Design review of a minibinder against a lincosamide nucleotidyltransferase

The target was lincosamide nucleotidyltransferase A/C/D/E from Actinomycetota, or possibly one domain of it. Its site combined strands bearing charged side chains with loops presenting tryptophan, tyrosine and proline.

Target sequence: MAAVMAASGVLAVLSALRAAGVTAWGDGGWGIDALLGTTTREHSDLDLVVLMPELSSVRATLSDIGFGIVLRDWLPAALAVADQASNEVDLHPISPDGIGGGHQELPDGGRFYYPRPVVGEIDGVVVDCVDATTQVLAHQGYTPTEKDLADLLLLRSLTD

The starting design was an 89-residue helical minibinder: GLEEVRRKTRFIINEYDRIVAGEEAELGARALYELLREVAAEIAAFRASPEVQDLSGSENREVIYMQGFLRRIGRELLTDPELRREVLQ

Predicted complex (target, then binder):
Amino acid sequence: MAAVMAASGVLAVLSALRAAGVTAWGDGGWGIDALLGTTTREHSDLDLVVLMPELSSVRATLSDIGFGIVLRDWLPAALAVADQASNEVDLHPISPDGIGGGHQELPDGGRFYYPRPVVGEIDGVVVDCVDATTQVLAHQGYTPTEKDLADLLLLRSLTD
Amino acid sequence: GLEEVRRKTRFIINEYDRIVAGEEAELGARALYELLREVAAEIAAFRASPEVQDLSGSENREVIYMQGFLRRIGRELLTDPELRREVLQ
Repeated sequence: MAAVMAASGVLAVLSALRAAGVTAWGDGGWGIDALLGTTTREHSDLDLVVLMPELSSVRATLSDIGFGIVLRDWLPAALAVADQASNEVDLHPISPDGIGGGHQELPDGGRFYYPRPVVGEIDGVVVDCVDATTQVLAHQGYTPTEKDLADLLLLRSLTD
Repeated sequence: GLEEVRRKTRFIINEYDRIVAGEEAELGARALYELLREVAAEIAAFRASPEVQDLSGSENREVIYMQGFLRRIGRELLTDPELRREVLQ
């Protein structure tokens, strides 16, 4: 059975990161649900945009709440960590631009821009999340799965 | 499959880092470049296969990242004058 990151687990992670004083924006499937204010499907992982200068603190905080297993290390672009129950948090570090956004350094030497986050909601709790347009742009460059196609339809409805 | 290309890509990244740092590596620049081209072709073939539809979003991004690292390393092997000389010998 594949792991499922339920809303309560997501909020526990975000609460711990907020308590540590570090930046985290919802991205991916949970980012979409946050933009809509409702859960649209089960999600196997939690995707977060974080700041590269804060990455050590993010990792320490996640490890303290059980996410100490490194699943995949593709830094500076991405780092995936897990707990003992195989719940996954995928981190996308960005270098801040000084105006509320930042750039993800890509493996090929390019960069992807994340602008200032927008406000969303998970189970009535206000969260910062990646805006719908940026999430659409982040889906470019690979063949979409059925889940990706469903997510893109939801994102398109938000960018009208 | 995916685990095999992960392992090969990690090996190429680590070998390149050792070469650039002046540390002892298992492969010279020419052999590394040849392996890089082989693995890049393996990843491209994997991306063209129906198995891509079974990947999670995270795994799809991982495949893109691997290709990006290989493109950058391949470019650098052919751009640095000393490394280029070894590759083209």

Every structure and binding outcome described here came from computation, and nothing was measured.

In the starting model, binder helix 4 made most of the contacts, reaching target Asp47, Trp74, Pro107, Asp108 and Tyr142, among others. Helix 1 also lay against Trp74, and helix 2 reached the backbone of target Gly141.

The first variant, N60S in helix 4, left predicted binding about the same. Binder Asn60 had rested against target Tyr142, whereas serine only grazed Thr145 and Asp148. New contacts elsewhere, including hydrogen bonds from binder Gln53 to the target Glu146 backbone and from binder Tyr65 to target His92, may have offset the loss. The starting design was retained.

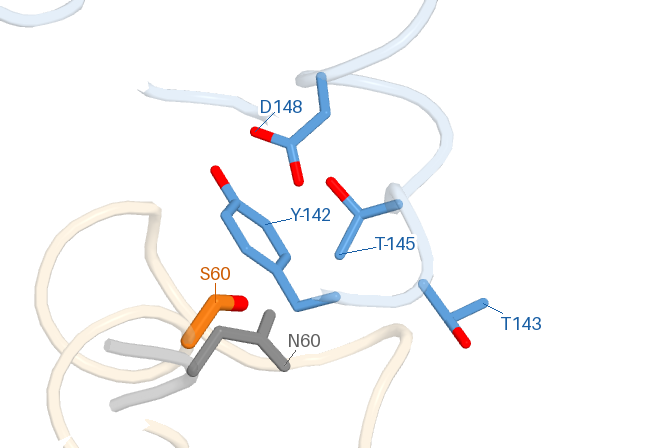
N60S beside target Tyr142, Thr145 and Asp148, with the old side chain gray, the new one orange and target residues blue. Only one of the repeated predictions is pictured each time, with dashes for its possible hydrogen bonds; the text follows the consensus of the predictions, so the two can differ.

E62F, also in helix 4, was predicted to weaken binding greatly. The glutamate had lain against target Arg72 and Trp74 and hydrogen-bonded to the tryptophan. Phenylalanine is bulkier and cannot form that bond, which may be the reason, but the variant could not be placed reliably on the target. It was dropped.

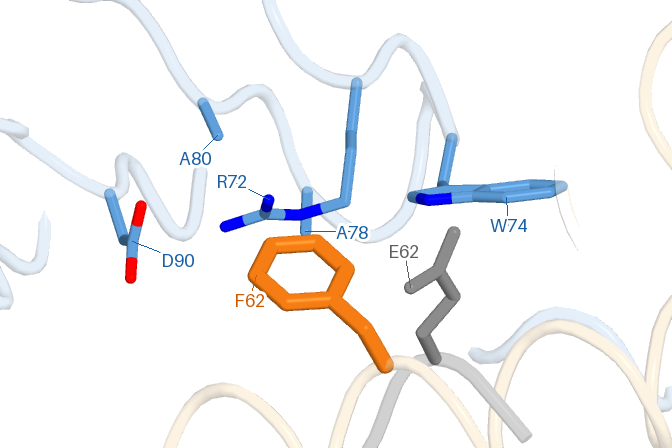
E62F with target Arg72, Trp74 and Asp90.

With I64L in helix 4, the modelled interaction got stronger. Isoleucine had leaned on target Tyr142, while leucine settled against neighboring Gly141. Binder Arg6 gained packing against target Arg72, although binder Glu62, Tyr65 and Arg72 each lost some. Leucine branches farther from the backbone and generally suits helices better, so shape may have mattered. This became the best design so far.

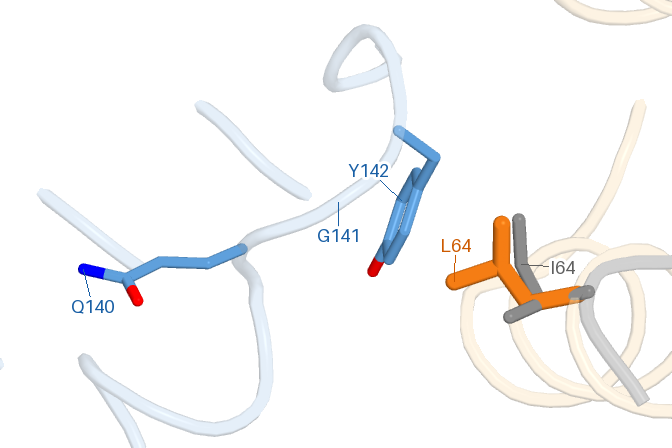
I64L next to target Gln140, Gly141 and Tyr142.

On that background, the helix 4 variant Y65A was predicted to bind far worse. Tyrosine had contacted target Ala77, Ala78, His92 and Pro107 and hydrogen-bonded to Gln104, but alanine reached only Pro107. The binder shifted, and its Arg6, Arg47 and Asn60 lost contacts too, suggesting that the large ring helped seat the whole interface. Tyr65 stayed.

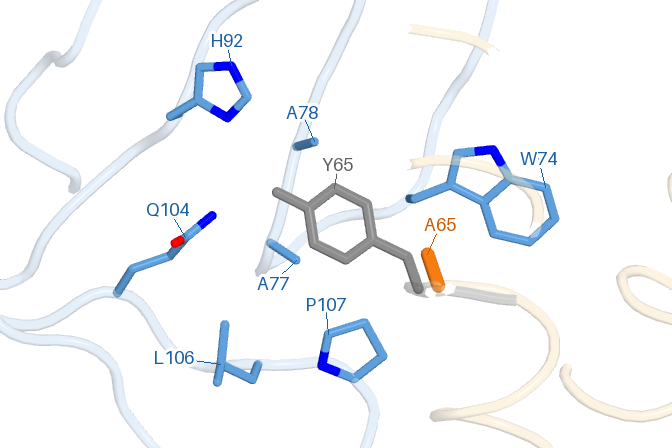
Y65A among target Ala77, Ala78, His92, Gln104 and Pro107.

Pairing E62F with G68H in helix 4 was expected to hurt badly. In the best design so far, Glu62 formed a salt bridge with target Arg72 and a hydrogen bond with Trp74, while binder Gly68 only skimmed target Pro107 and Asp108. The pair gave no dependable binding geometry and was discarded. Since E62F had already fared poorly alone, the effect of G68H remained unknown.

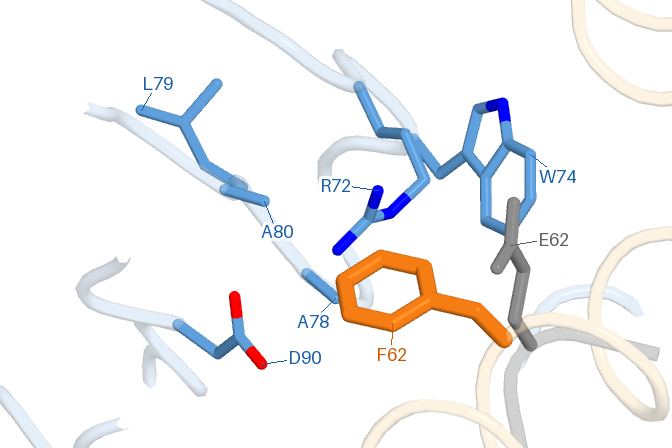
The E62F swap of this pair, with target Arg72, Trp74 and Ala78.

E62S made the modelled interaction weaker. Serine still touched target Trp74 and hydrogen-bonded to it and to target Arg72, but the salt bridge was gone. Added contacts from binder Arg47 and Ser58 did not make up the difference. A small polar residue apparently did part of the job, with the negative charge supplying something more, and Glu62 was kept.

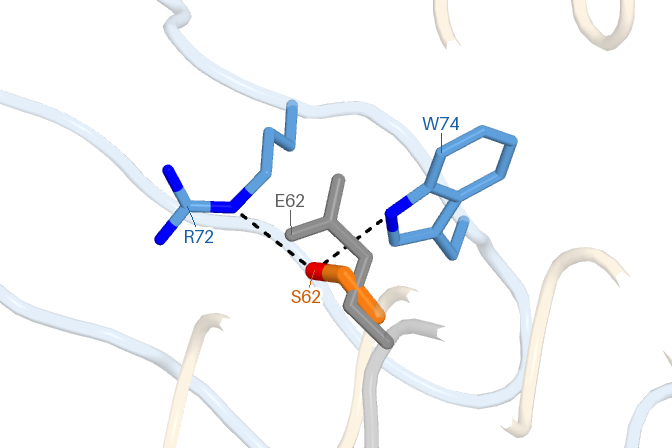
E62S alongside target Arg72 and Trp74.

R71F, farther along helix 4, made little difference to predicted binding. The arginine's salt bridge with target Asp108 gave way to a glancing contact from phenylalanine, and binder Arg75 lost its hydrogen bond to the Asp108 backbone. These interactions seemed dispensable here, perhaps because water competes well for such polar groups. The swap was not carried forward.

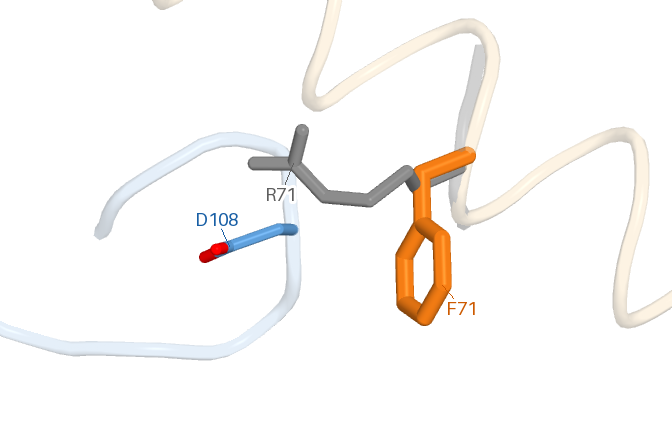
R71F near target Asp108.

N60S, now made on the design containing Leu64, was predicted to strengthen binding. Serine lay against target Tyr142 just as asparagine had, so the contacts did not explain the gain. The same swap had been neutral with Ile64, which suggested that its value depended on the residue one helical turn away. The best design so far now carried I64L and N60S.

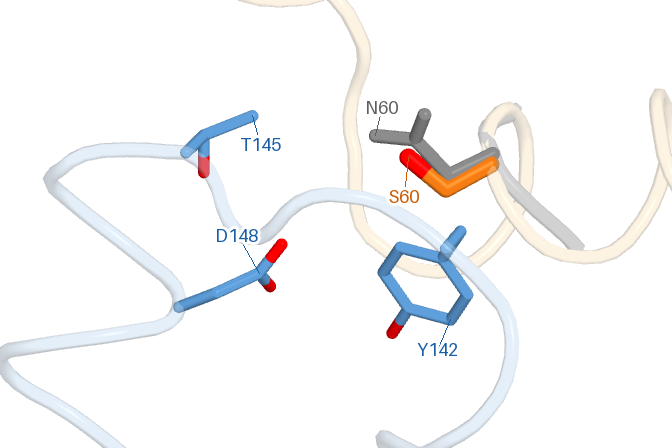
N60S with target Tyr142, Thr145 and Asp148.

The modelled interaction was essentially unchanged by R72L in binder helix 4. Binder Arg72 had donated a hydrogen bond to the backbone of target Pro107, whereas leucine only brushed Pro107 and Asp108. Binder Leu64 also lost contact with target Tyr142. As at position 71, the arginine appeared replaceable, but the swap was not adopted.

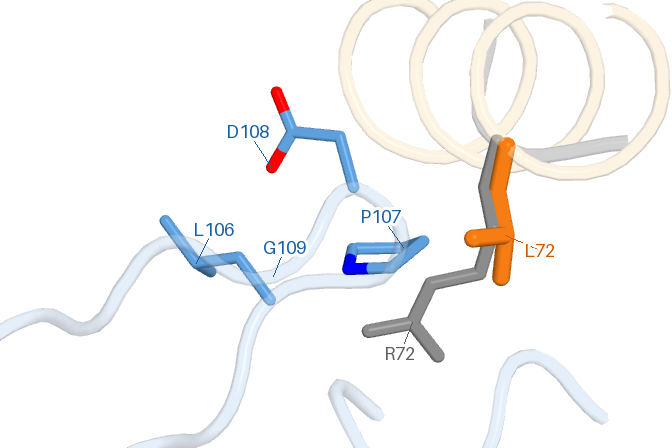
Binder swap R72L beside target Leu106, Pro107 and Asp108.

A variant combining S58Y and E62Y in helix 4 was predicted to bind much worse. Binder Ser58 had hydrogen-bonded to target Asp47 and Asp90, while its replacement simply pressed against Asp47 and His92. Binder Tyr62 touched target Arg72 and Trp74 without the glutamate's salt bridge or hydrogen bond, and binder Arg47 lost its bond to target Gly141. Trading polar pairings for bulk probably suited this charged patch poorly, though neither swap was isolated. Both were dropped.

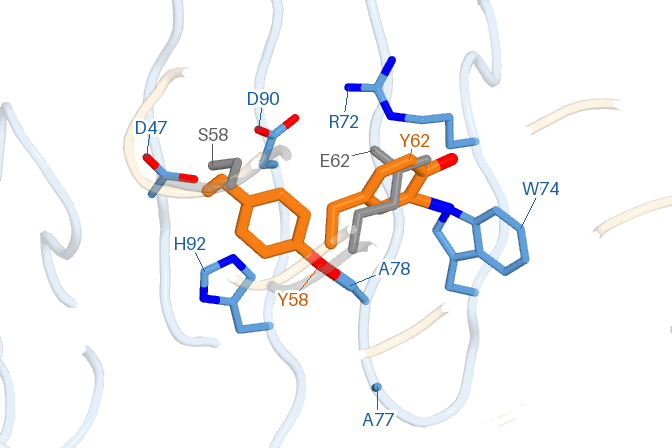
S58Y and E62Y with target Asp47, Arg72, Trp74, Asp90 and His92.

Together, N14D in helix 1 and F69H in helix 4 were expected to help. Position 14 had no consistent target contact before or after. Histidine preserved the phenylalanine's packing against target Trp74 and Pro107 and added hydrogen bonds to the backbone of Trp74 and Leu75. Binder Tyr65 also gained packing with Trp74, and binder Arg72 with Pro107. A ring able to bond to the loop backbone was a plausible explanation, but a contribution from Asp14 could not be excluded. Both swaps joined the best design so far.

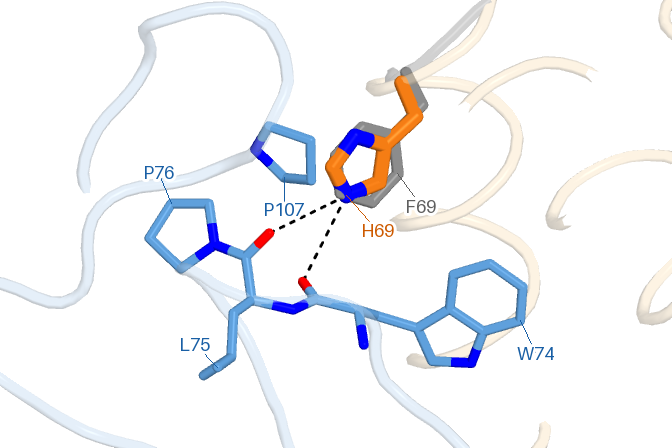
F69H next to target Trp74, Leu75, Pro76 and Pro107.

R6H in helix 1 was predicted to weaken binding. Binder Arg6 had lain against target Arg72 and Trp74, despite the like charges of the arginines. Histidine touched the same residues, but binder Glu62 lost its hydrogen bond to Trp74, and binder Ser58 exchanged target Asp45 for Asp47. The longer arginine may have supported the surrounding polar contacts, and it was retained.

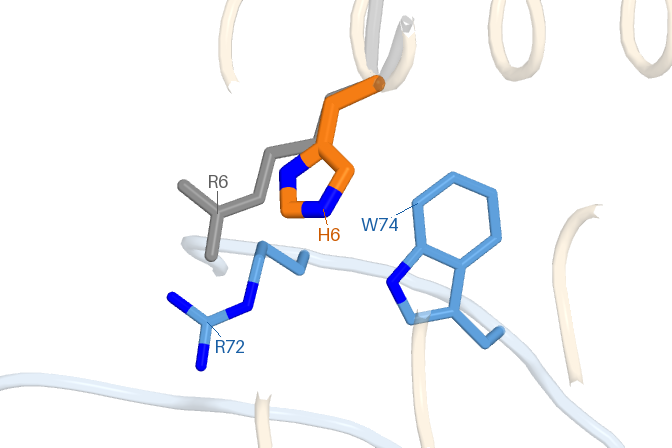
R6H with target Arg72 and Trp74.

The modelled interaction got much weaker with R10K in helix 1 plus R61V in helix 4. Lysine preserved the hydrogen bond from position 10 to the target Asp73 backbone and touched Trp74. Valine lost binder Arg61's salt bridge with target Asp27 and found no lasting partner, while binder Arg6 came away from the target. The missing salt bridge seemed the likelier cause, although the swaps were not tested separately. Neither was kept.

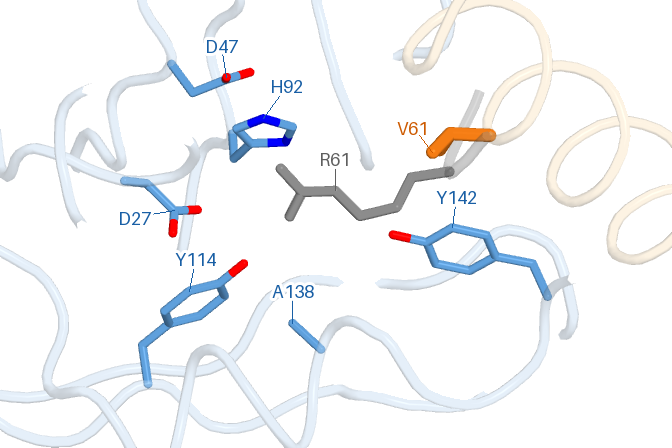
R61V with target Asp27, Asp47 and Tyr142.

R6L was expected to hurt severely. Leucine kept the contact with target Trp74 but not with target Arg72. Binder Thr9 and Ile13 came off Trp74, and binder Arg47 lost its bond to target Gly141, despite gains at binder Arg10, Ser58 and Arg61. As with histidine, removing an apparent charge repulsion seemed to cost more than it saved, so Arg6 stayed.

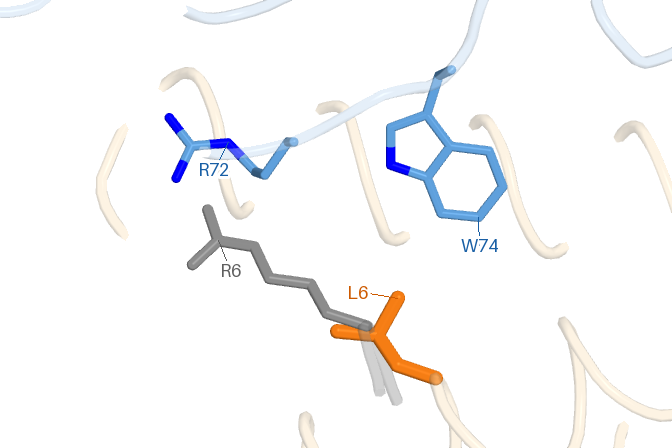
R6L beside target Arg72 and Trp74.

The variant with R47Q in helix 2 and S60R in helix 4 was predicted to bind worse. Glutamine gave up the hydrogen bond to the target Gly141 backbone and made no stable contact. Binder Arg60 touched target Tyr142 and Thr145, hydrogen-bonded to the Thr143 backbone and formed a salt bridge with Asp148. Losing Arg47 may have outweighed these additions, or a large residue at 60 may have carried its own cost. The pair was set aside.

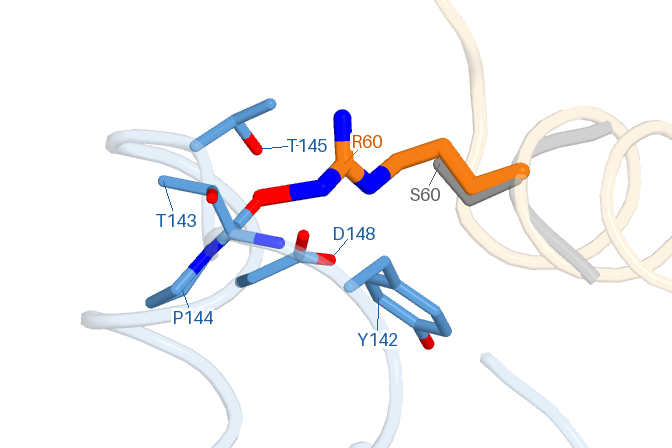
S60R among target Tyr142, Thr143, Thr145 and Asp148.

The best design overall carried N14D, N60S, I64L and F69H. It was predicted to bind far better than the start, and its interface was modelled with confidence.

Final sequence: GLEEVRRKTRFIIDEYDRIVAGEEAELGARALYELLREVAAEIAAFRASPEVQDLSGSESREVLYMQGHLRRIGRELLTDPELRREVLQ

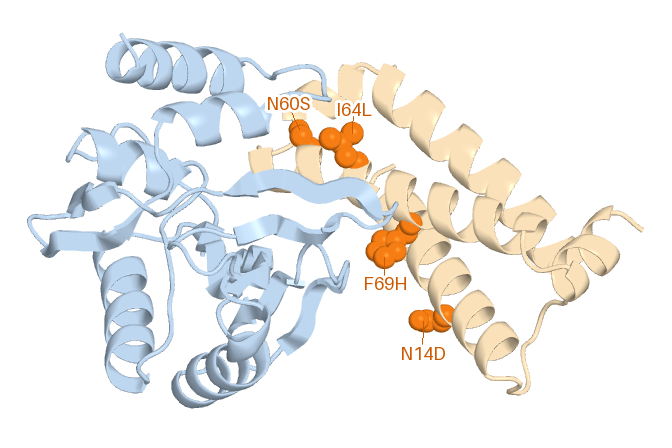
The whole final complex, with the target pale blue, the binder pale orange and side chains that differ from the start as orange spheres.

The predictions favored a binder that surrounded target Trp74 with Arg6, Thr9 and Ile13 from helix 1 and Glu62, Tyr65, Met66 and His69 from helix 4. The clearest preferences were a large ring at 65 reaching toward target Gln104, an acidic residue at 62 pairing with target Arg72 and Trp74, and arginine at 6. Near target Gly141 and Tyr142, they favored leucine at 64 and, alongside it, serine at 60. Paired swaps gave less certain support for a hydrogen-bonding ring at 69, a small polar residue at 58, and arginines at 61 and 47 facing target aspartate and loop backbone, respectively.

Binder positions 71 and 72 each tolerated a hydrophobic replacement without predicted gain. The changes to avoid, as modelled, were aromatic bulk or loss of charge at 62, truncation of Tyr65, replacement of Arg6 merely because a like charge lay nearby, and probably removal of the positive charge at 61.